The target is an acyltransferase from the Terrabacteria group.

Target sequence: MFKKRIKLVVTKIYDIFFSQIGNFAIDRYMETRFLFKYLLYGNEDRLQIAETAVINNATFNTISGDIKIGEYVFFGLNVSVLTGTHDYNKFGRERQITVPGVGRDVIIKEGAWLASNVTVIGPCIIGEHSVVAAGSLVNKDVQPYTIVAGIPARVVKKIDPPSHSDRTFSE

Starting nanobody, numbered sequentially along the chain: QVQLVESGGGLVQPGRSLRLSCAASGYIYSNRTMAWYRQAPGKQRELVASIDSDGDTVYADSVKGRFTISRDNGKNTVYLQMNSLKPEDTAVYYCNVGVGEYWGQGTQVTVSS

In silico complex, binder last:
Amino acid sequence: MFKKRIKLVVTKIYDIFFSQIGNFAIDRYMETRFLFKYLLYGNEDRLQIAETAVINNATFNTISGDIKIGEYVFFGLNVSVLTGTHDYNKFGRERQITVPGVGRDVIIKEGAWLASNVTVIGPCIIGEHSVVAAGSLVNKDVQPYTIVAGIPARVVKKIDPPSHSDRTFSE
Amino acid sequence: QVQLVESGGGLVQPGRSLRLSCAASGYIYSNRTMAWYRQAPGKQRELVASIDSDGDTVYADSVKGRFTISRDNGKNTVYLQMNSLKPEDTAVYYCNVGVGEYWGQGTQVTVSS
Repeated sequence: MFKKRIKLVVTKIYDIFFSQIGNFAIDRYMETRFLFKYLLYGNEDRLQIAETAVINNATFNTISGDIKIGEYVFFGLNVSVLTGTHDYNKFGRERQITVPGVGRDVIIKEGAWLASNVTVIGPCIIGEHSVVAAGSLVNKDVQPYTIVAGIPARVVKKIDPPSHSDRTFSE
Repeated sequence: QVQLVESGGGLVQPGRSLRLSCAASGYIYSNRTMAWYRQAPGKQRELVASIDSDGDTVYADSVKGRFTISRDNGKNTVYLQMNSLKPEDTAVYYCNVGVGEYWGQGTQVTVSS
């Protein structure tokens, strides 16, 4: 009887200890995964990312608008998508705390490719299958099937959409 | 809810002019691109002209020098001035706002002798 009580107590202590190690390992794993994923500043409910999108270590700011990332969108590294802004007509602490809650949505449509170090400033729509060259700043809508580059970005080339087997001009 | 209403279509003789207007009801972000598309019978819808928030324009090659797109942000309205009209300009013209986000119902333009 006495030896059974000691064994039961030791077993309970052992189970508690390994349960805590398991929980610590899970928490550490979850934290490590977030270190290699995107960063979010704002409400997660305002960010929609399609399952097929590849966003890498992007930074999202949803303070002043919603962000929607379409299917097969592909980011390079260090892409920033920013809805947030402050009123530059305000000063001091008031400038720091005055932000719009809405009106600056960013929509990145299916198949768009944003290369490394692109900054997107809302509100804007990046059209399907467009390409934003590395290091560009986008502050307005981008047409589908176009390549834009620069600060601010502007059209540098058109992309021929996938079409029928005939790629010659029809007349 | 945003609704786009085109006006200014009609039947005209070759070489004449038309002015299309498209007014948006409801809220439109000021930096949205506005555009005109057209669709002739049996053909795909094609871009005719677009204008972004900075006033930068893109035109189809077939209309360069003849058509002029403009916008009035105060009225949420986009215009298409169509000069030197040709029979091949015959189509339904559609207003578009926001890179395909909103479409009008279309207005018929017919250029015929």

All structures and outcomes here reflect a computational prediction of the interface rather than a laboratory measurement.

The first variant changes D to W at position 54, in the binder's CDR2. Binding after this substitution is predicted to be weaker. D54 forms a salt bridge with target K140, whereas the W54 variant cannot be placed reliably on the target. Trading a charge partner for a bulky neutral ring is the likely cause, and the starting design remains the incumbent, the best design so far.

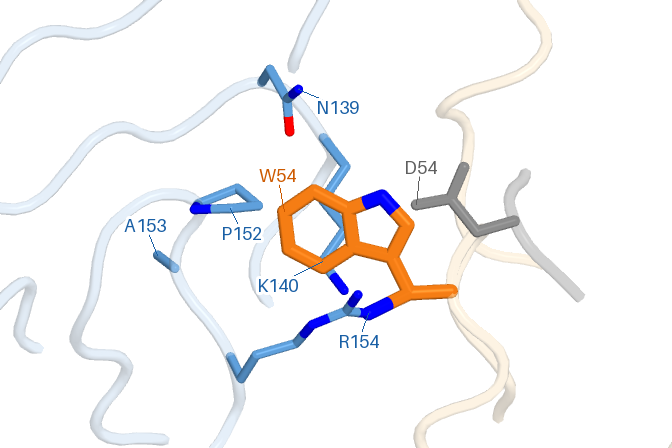
D to W at binder position 54 near target K140 and R154, with the old side chain in gray, the new one in orange and target residues in blue. In every panel, a dashed line is a polar contact in that particular model; the discussion ignores those that don't recur across predictions.

S to R at position 50, in CDR2, likely disfavors complex formation. S50 only grazes target Q143, and with arginine no dependable binding arrangement emerges. The site may tolerate a charged side chain poorly. Serine stays.

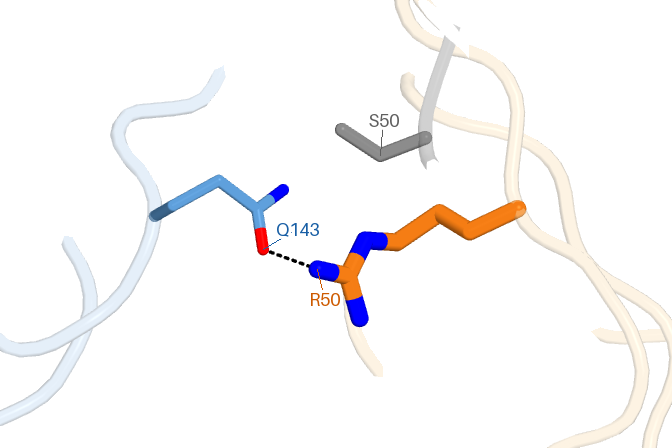
S to R at binder position 50, with target Q143.

All told, the variant with G to S at position 100, in CDR3, is expected to bind more weakly. G100 makes marginal contact with target K109, and the serine variant has no well-defined placement. The loop may need glycine's backbone freedom, though the contacts do not establish this. The incumbent is unchanged.

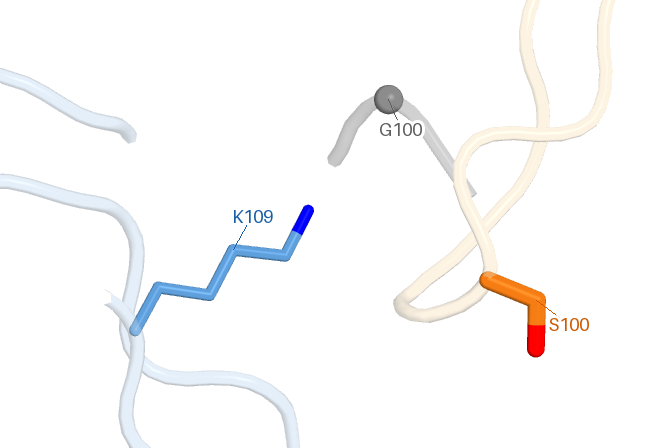
G to S at binder position 100, overlaid on the earlier design's pose, with target K109.

For G to W at position 98, also in CDR3, the computed verdict is detrimental. G98 lies at the edge of contact with target I125 and D141, and the tryptophan variant yields no trustworthy complex. There is plausibly too little room for an indole ring, and glycine is retained.

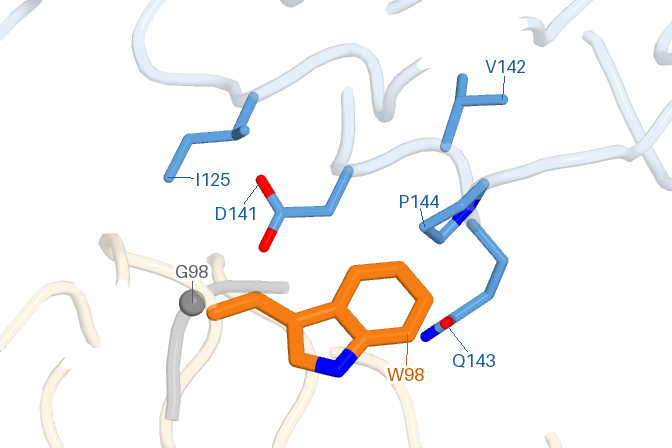
G to W at binder position 98, overlaid on the earlier design's pose, with target I125, D141 and P144.

The variant with R to A at position 32, in CDR1, is predicted to be affinity-enhancing. R32 rests against target I125 and forms a salt bridge with target D141, while A32 only brushes D141. Binder Y29 now leaves target G103, lies against both I125 and D141, and hydrogen-bonds to D141; binder N31 loses its packing against target P123. Removing the long side chain appears to let Y29 take over this patch. The variant becomes the incumbent.

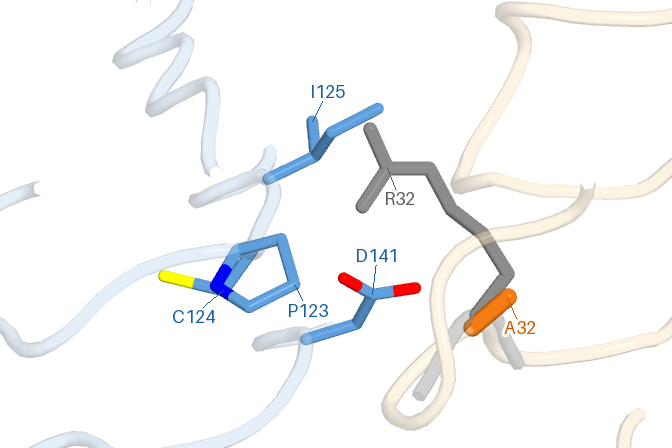
R to A at binder position 32, with target P123, I125 and D141.

Modelled binding after N to R at position 31, in CDR1, is about the same. N31 hydrogen-bonds to the target backbone at P123 and N139 and leans on target K140. R31 keeps the N139 bond and packs against P123 instead, an apparently even exchange. It is not carried forward.

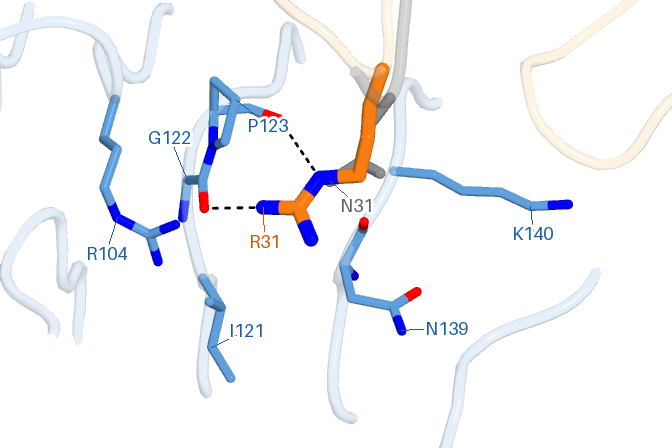
N to R at binder position 31, with target P123, N139 and K140.

V to I at position 58, in CDR2, likely favors complex formation. V58 scarcely reaches target K158, whereas I58 sits against target Q143. Target K158 also gains a hydrogen bond with the backbone of binder Y59 and a salt bridge with binder framework residue D61. The extra carbon may help this stretch settle onto the target. I58 joins A32 in the incumbent.

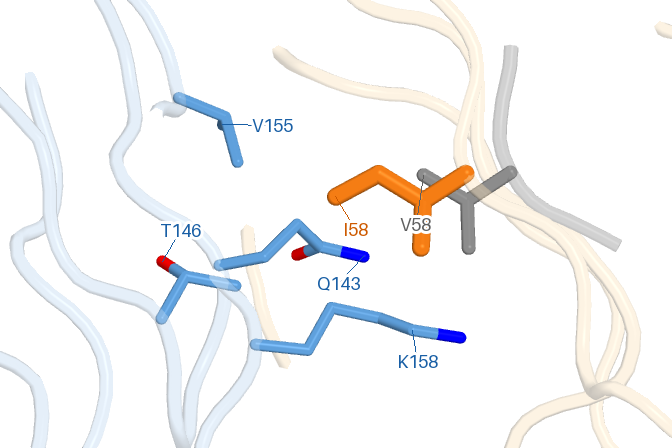
V to I at binder position 58, with target Q143, T146 and K158.

Overall, the variant with Y to F at position 29, in CDR1, is predicted to bind far more weakly. Y29 contacts target P123, I125 and D141 and hydrogen-bonds to D141; with F29, the binder finds no convincing position. Phenylalanine lacks only the hydroxyl, which suggests that a polar link to D141 matters greatly here. The substitution is dropped.

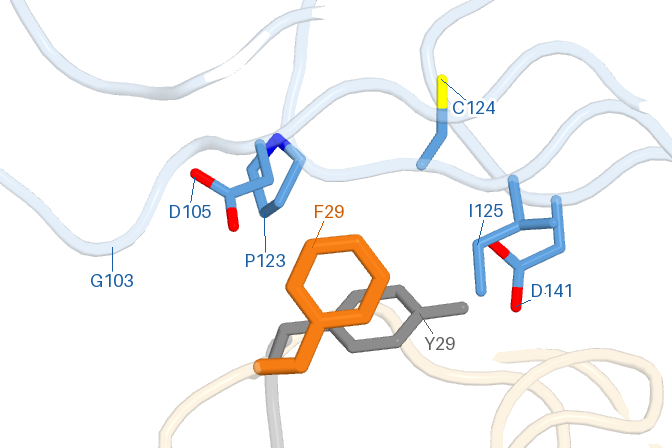
Y to F at binder position 29, with target P123, I125 and D141.

For S to D at position 50, the predicted effect is detrimental. Where serine only skims target Q143, D50 packs against it and adds a hydrogen bond, but the salt bridge between binder D61 and target K158 disappears. That loss, or the cost of partly burying a charge, may outweigh the local gain. With both R and D faring worse, a small neutral residue seems preferable, and S50 stays.

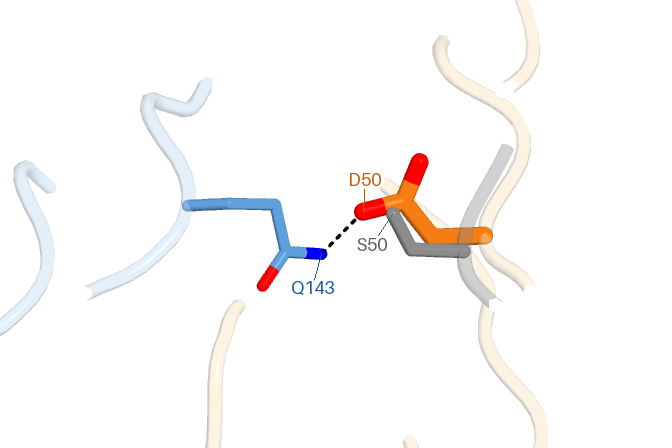
S to D at binder position 50, with target Q143.

The variant with Y to R at position 29 is computed to be strongly affinity-enhancing. R29 preserves the packing against target P123, gives up tyrosine's packing against target I125 and D141, and replaces the hydrogen bond to D141 with a salt bridge. Elsewhere, binder I58 gains contact with target T146 and K158, while binder E101 loses a salt bridge with target K109. The order of F, Y and R fits a position that needs a hydrogen-bond donor for D141 and does best with a positively charged one. R29 enters the incumbent.

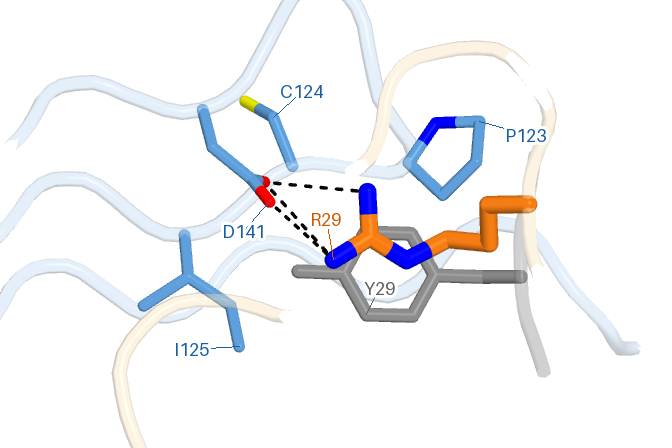
Y to R at binder position 29, with target P123, I125 and D141.

Binding after T to A at position 33, in CDR1, is expected to be stronger. Both residues lie against target D141 and hydrogen-bond to it through their backbone, so the local contacts do not explain the gain. Binder Y37, L47 and I58 lose contacts with target Q143, which now hydrogen-bonds to binder S50, and binder D56 gains a hydrogen bond to the backbone of target V155. The smaller side chain may allow CDR2 to seat differently. A33 is carried forward.

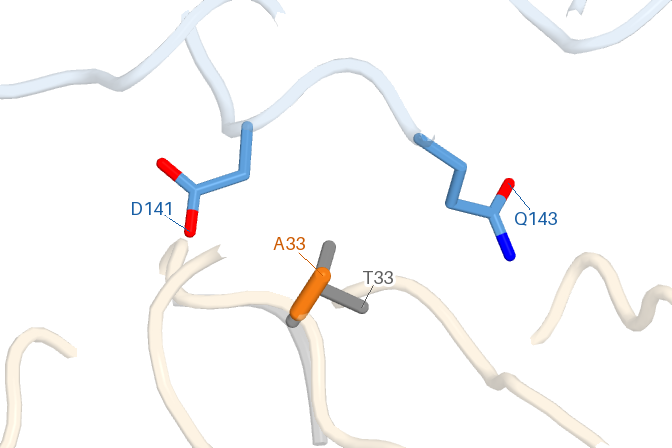
T to A at binder position 33, with target D141 and Q143.

D to N at position 56, in CDR2, likely disfavors complex formation. D56 forms salt bridges with target K140 and R154, and both packs against target V155 and hydrogen-bonds to its backbone. N56 retains only a faint contact with K140. Binder I58 picks up V155, but binder S50 loses its bond to target Q143 and binder D54 its packing against R154. Since the two side chains are similar in size, the negative charge is probably what suits this basic patch. D56 is kept.

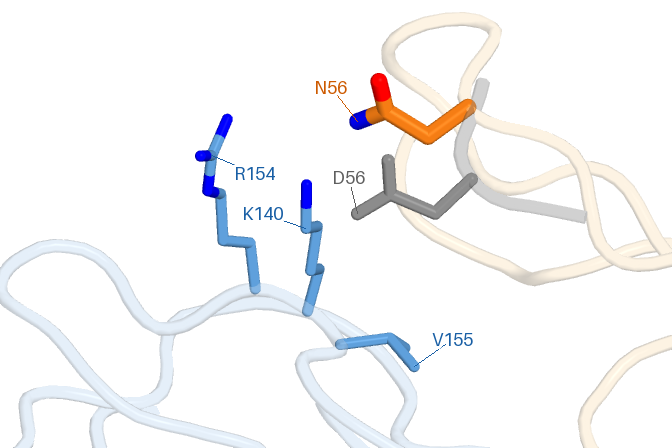
D to N at binder position 56, with target K140, R154 and V155.

On balance, the variant with S to I at position 53, in CDR2, is modelled as binding more weakly. Neither residue does more than graze target K140. Binder I58 gains packing against target Q143 and V155, but hydrogen bonds are lost from binder N31, S50 and D56 to target D141, Q143 and V155, respectively. The branched side chain may shift the loops indirectly. The incumbent stands.

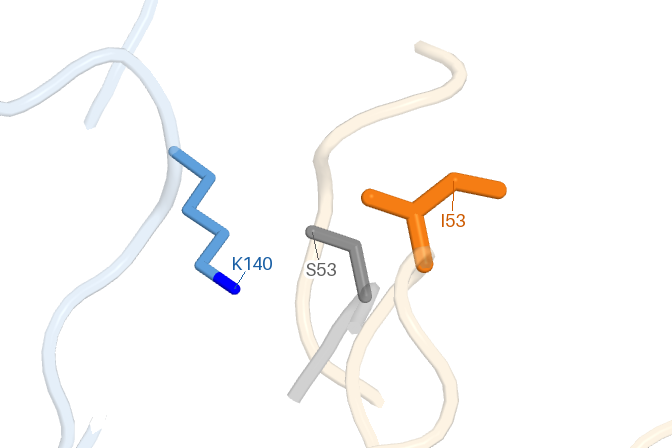
S to I at binder position 53, with target K140.

For G to S at position 98, the computed verdict is essentially inconsequential. Serine, like glycine, makes only glancing contact with target I125 and D141. The position seems to accept a small side chain, though not tryptophan's bulk. G98 remains.

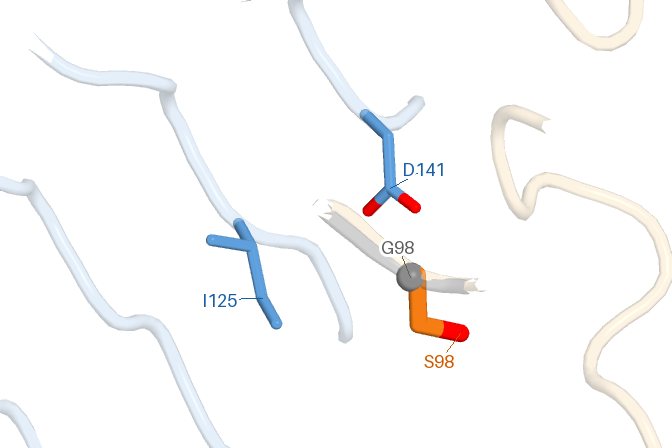
G to S at binder position 98, with target I125 and D141.

The variant with N to R at position 31, now made on the incumbent carrying R29, A32, A33 and I58, is predicted to be affinity-lowering. R31 keeps asparagine's hydrogen bonds to the backbone of target N139 and D141 and its contact with target K140. It adds packing against N139 but loses the bond to the backbone of target P123. Binder R29 and I58 gain packing, while binder S50 loses its bond to target Q143 and binder D54 loses its salt bridge and packing with target R154. A substitution that was neutral earlier may cost more once these polar contacts are there to disturb. N31 is retained.

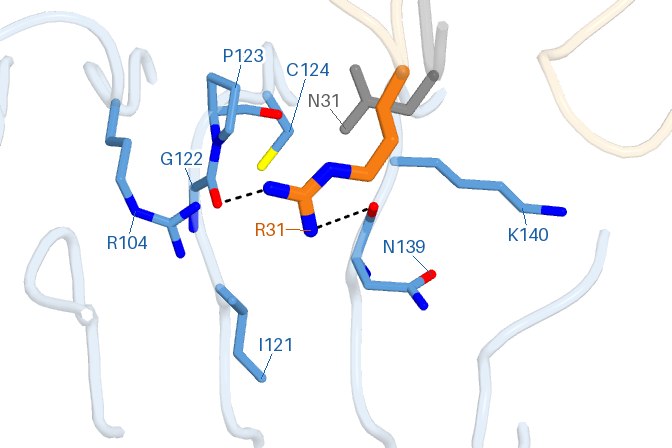
N to R at binder position 31, with target P123, C124, N139 and K140.

The best design overall combines Y to R at position 29, R to A at position 32, T to A at position 33 and V to I at position 58. It is predicted to bind far better than the starting nanobody, and its interface is modelled with confidence.

Final sequence: QVQLVESGGGLVQPGRSLRLSCAASGYIRSNAAMAWYRQAPGKQRELVASIDSDGDTIYADSVKGRFTISRDNGKNTVYLQMNSLKPEDTAVYYCNVGVGEYWGQGTQVTVSS

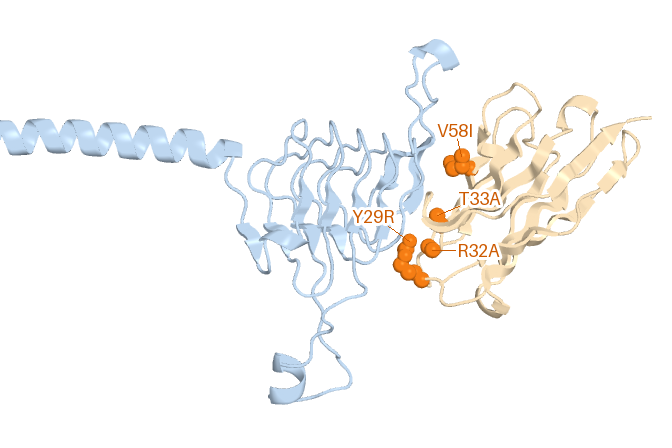
The whole final complex, with the target in pale blue, the binder in pale orange and the side chains that differ from the start as orange spheres.

The predictions favor a binder that complements the target's charges. Target D141 is best served by arginine at binder position 29, supported by backbone hydrogen bonds from binder positions 31 and 33. Asparagine suits position 31, where it also bonds to the target backbone, and small alanines suit positions 32 and 33. The basic patch of target K140 and R154 pairs with aspartates at binder positions 52, 54 and 56. Target K158 is held by binder D61, the Y59 backbone and the hydrophobic I58. A small neutral serine at binder position 50 meets target Q143, while binder V99 and E101 cover target I125.

The predictions disfavor removing the polar group at binder position 29 or the acids at 54 and 56, placing a charge at 50, adding bulk at 53 or 98, and exchanging glycine for serine at 100. Arginine at 31 is at best neutral. A new local contact appears worthwhile only when the wider polar network does not pay for it.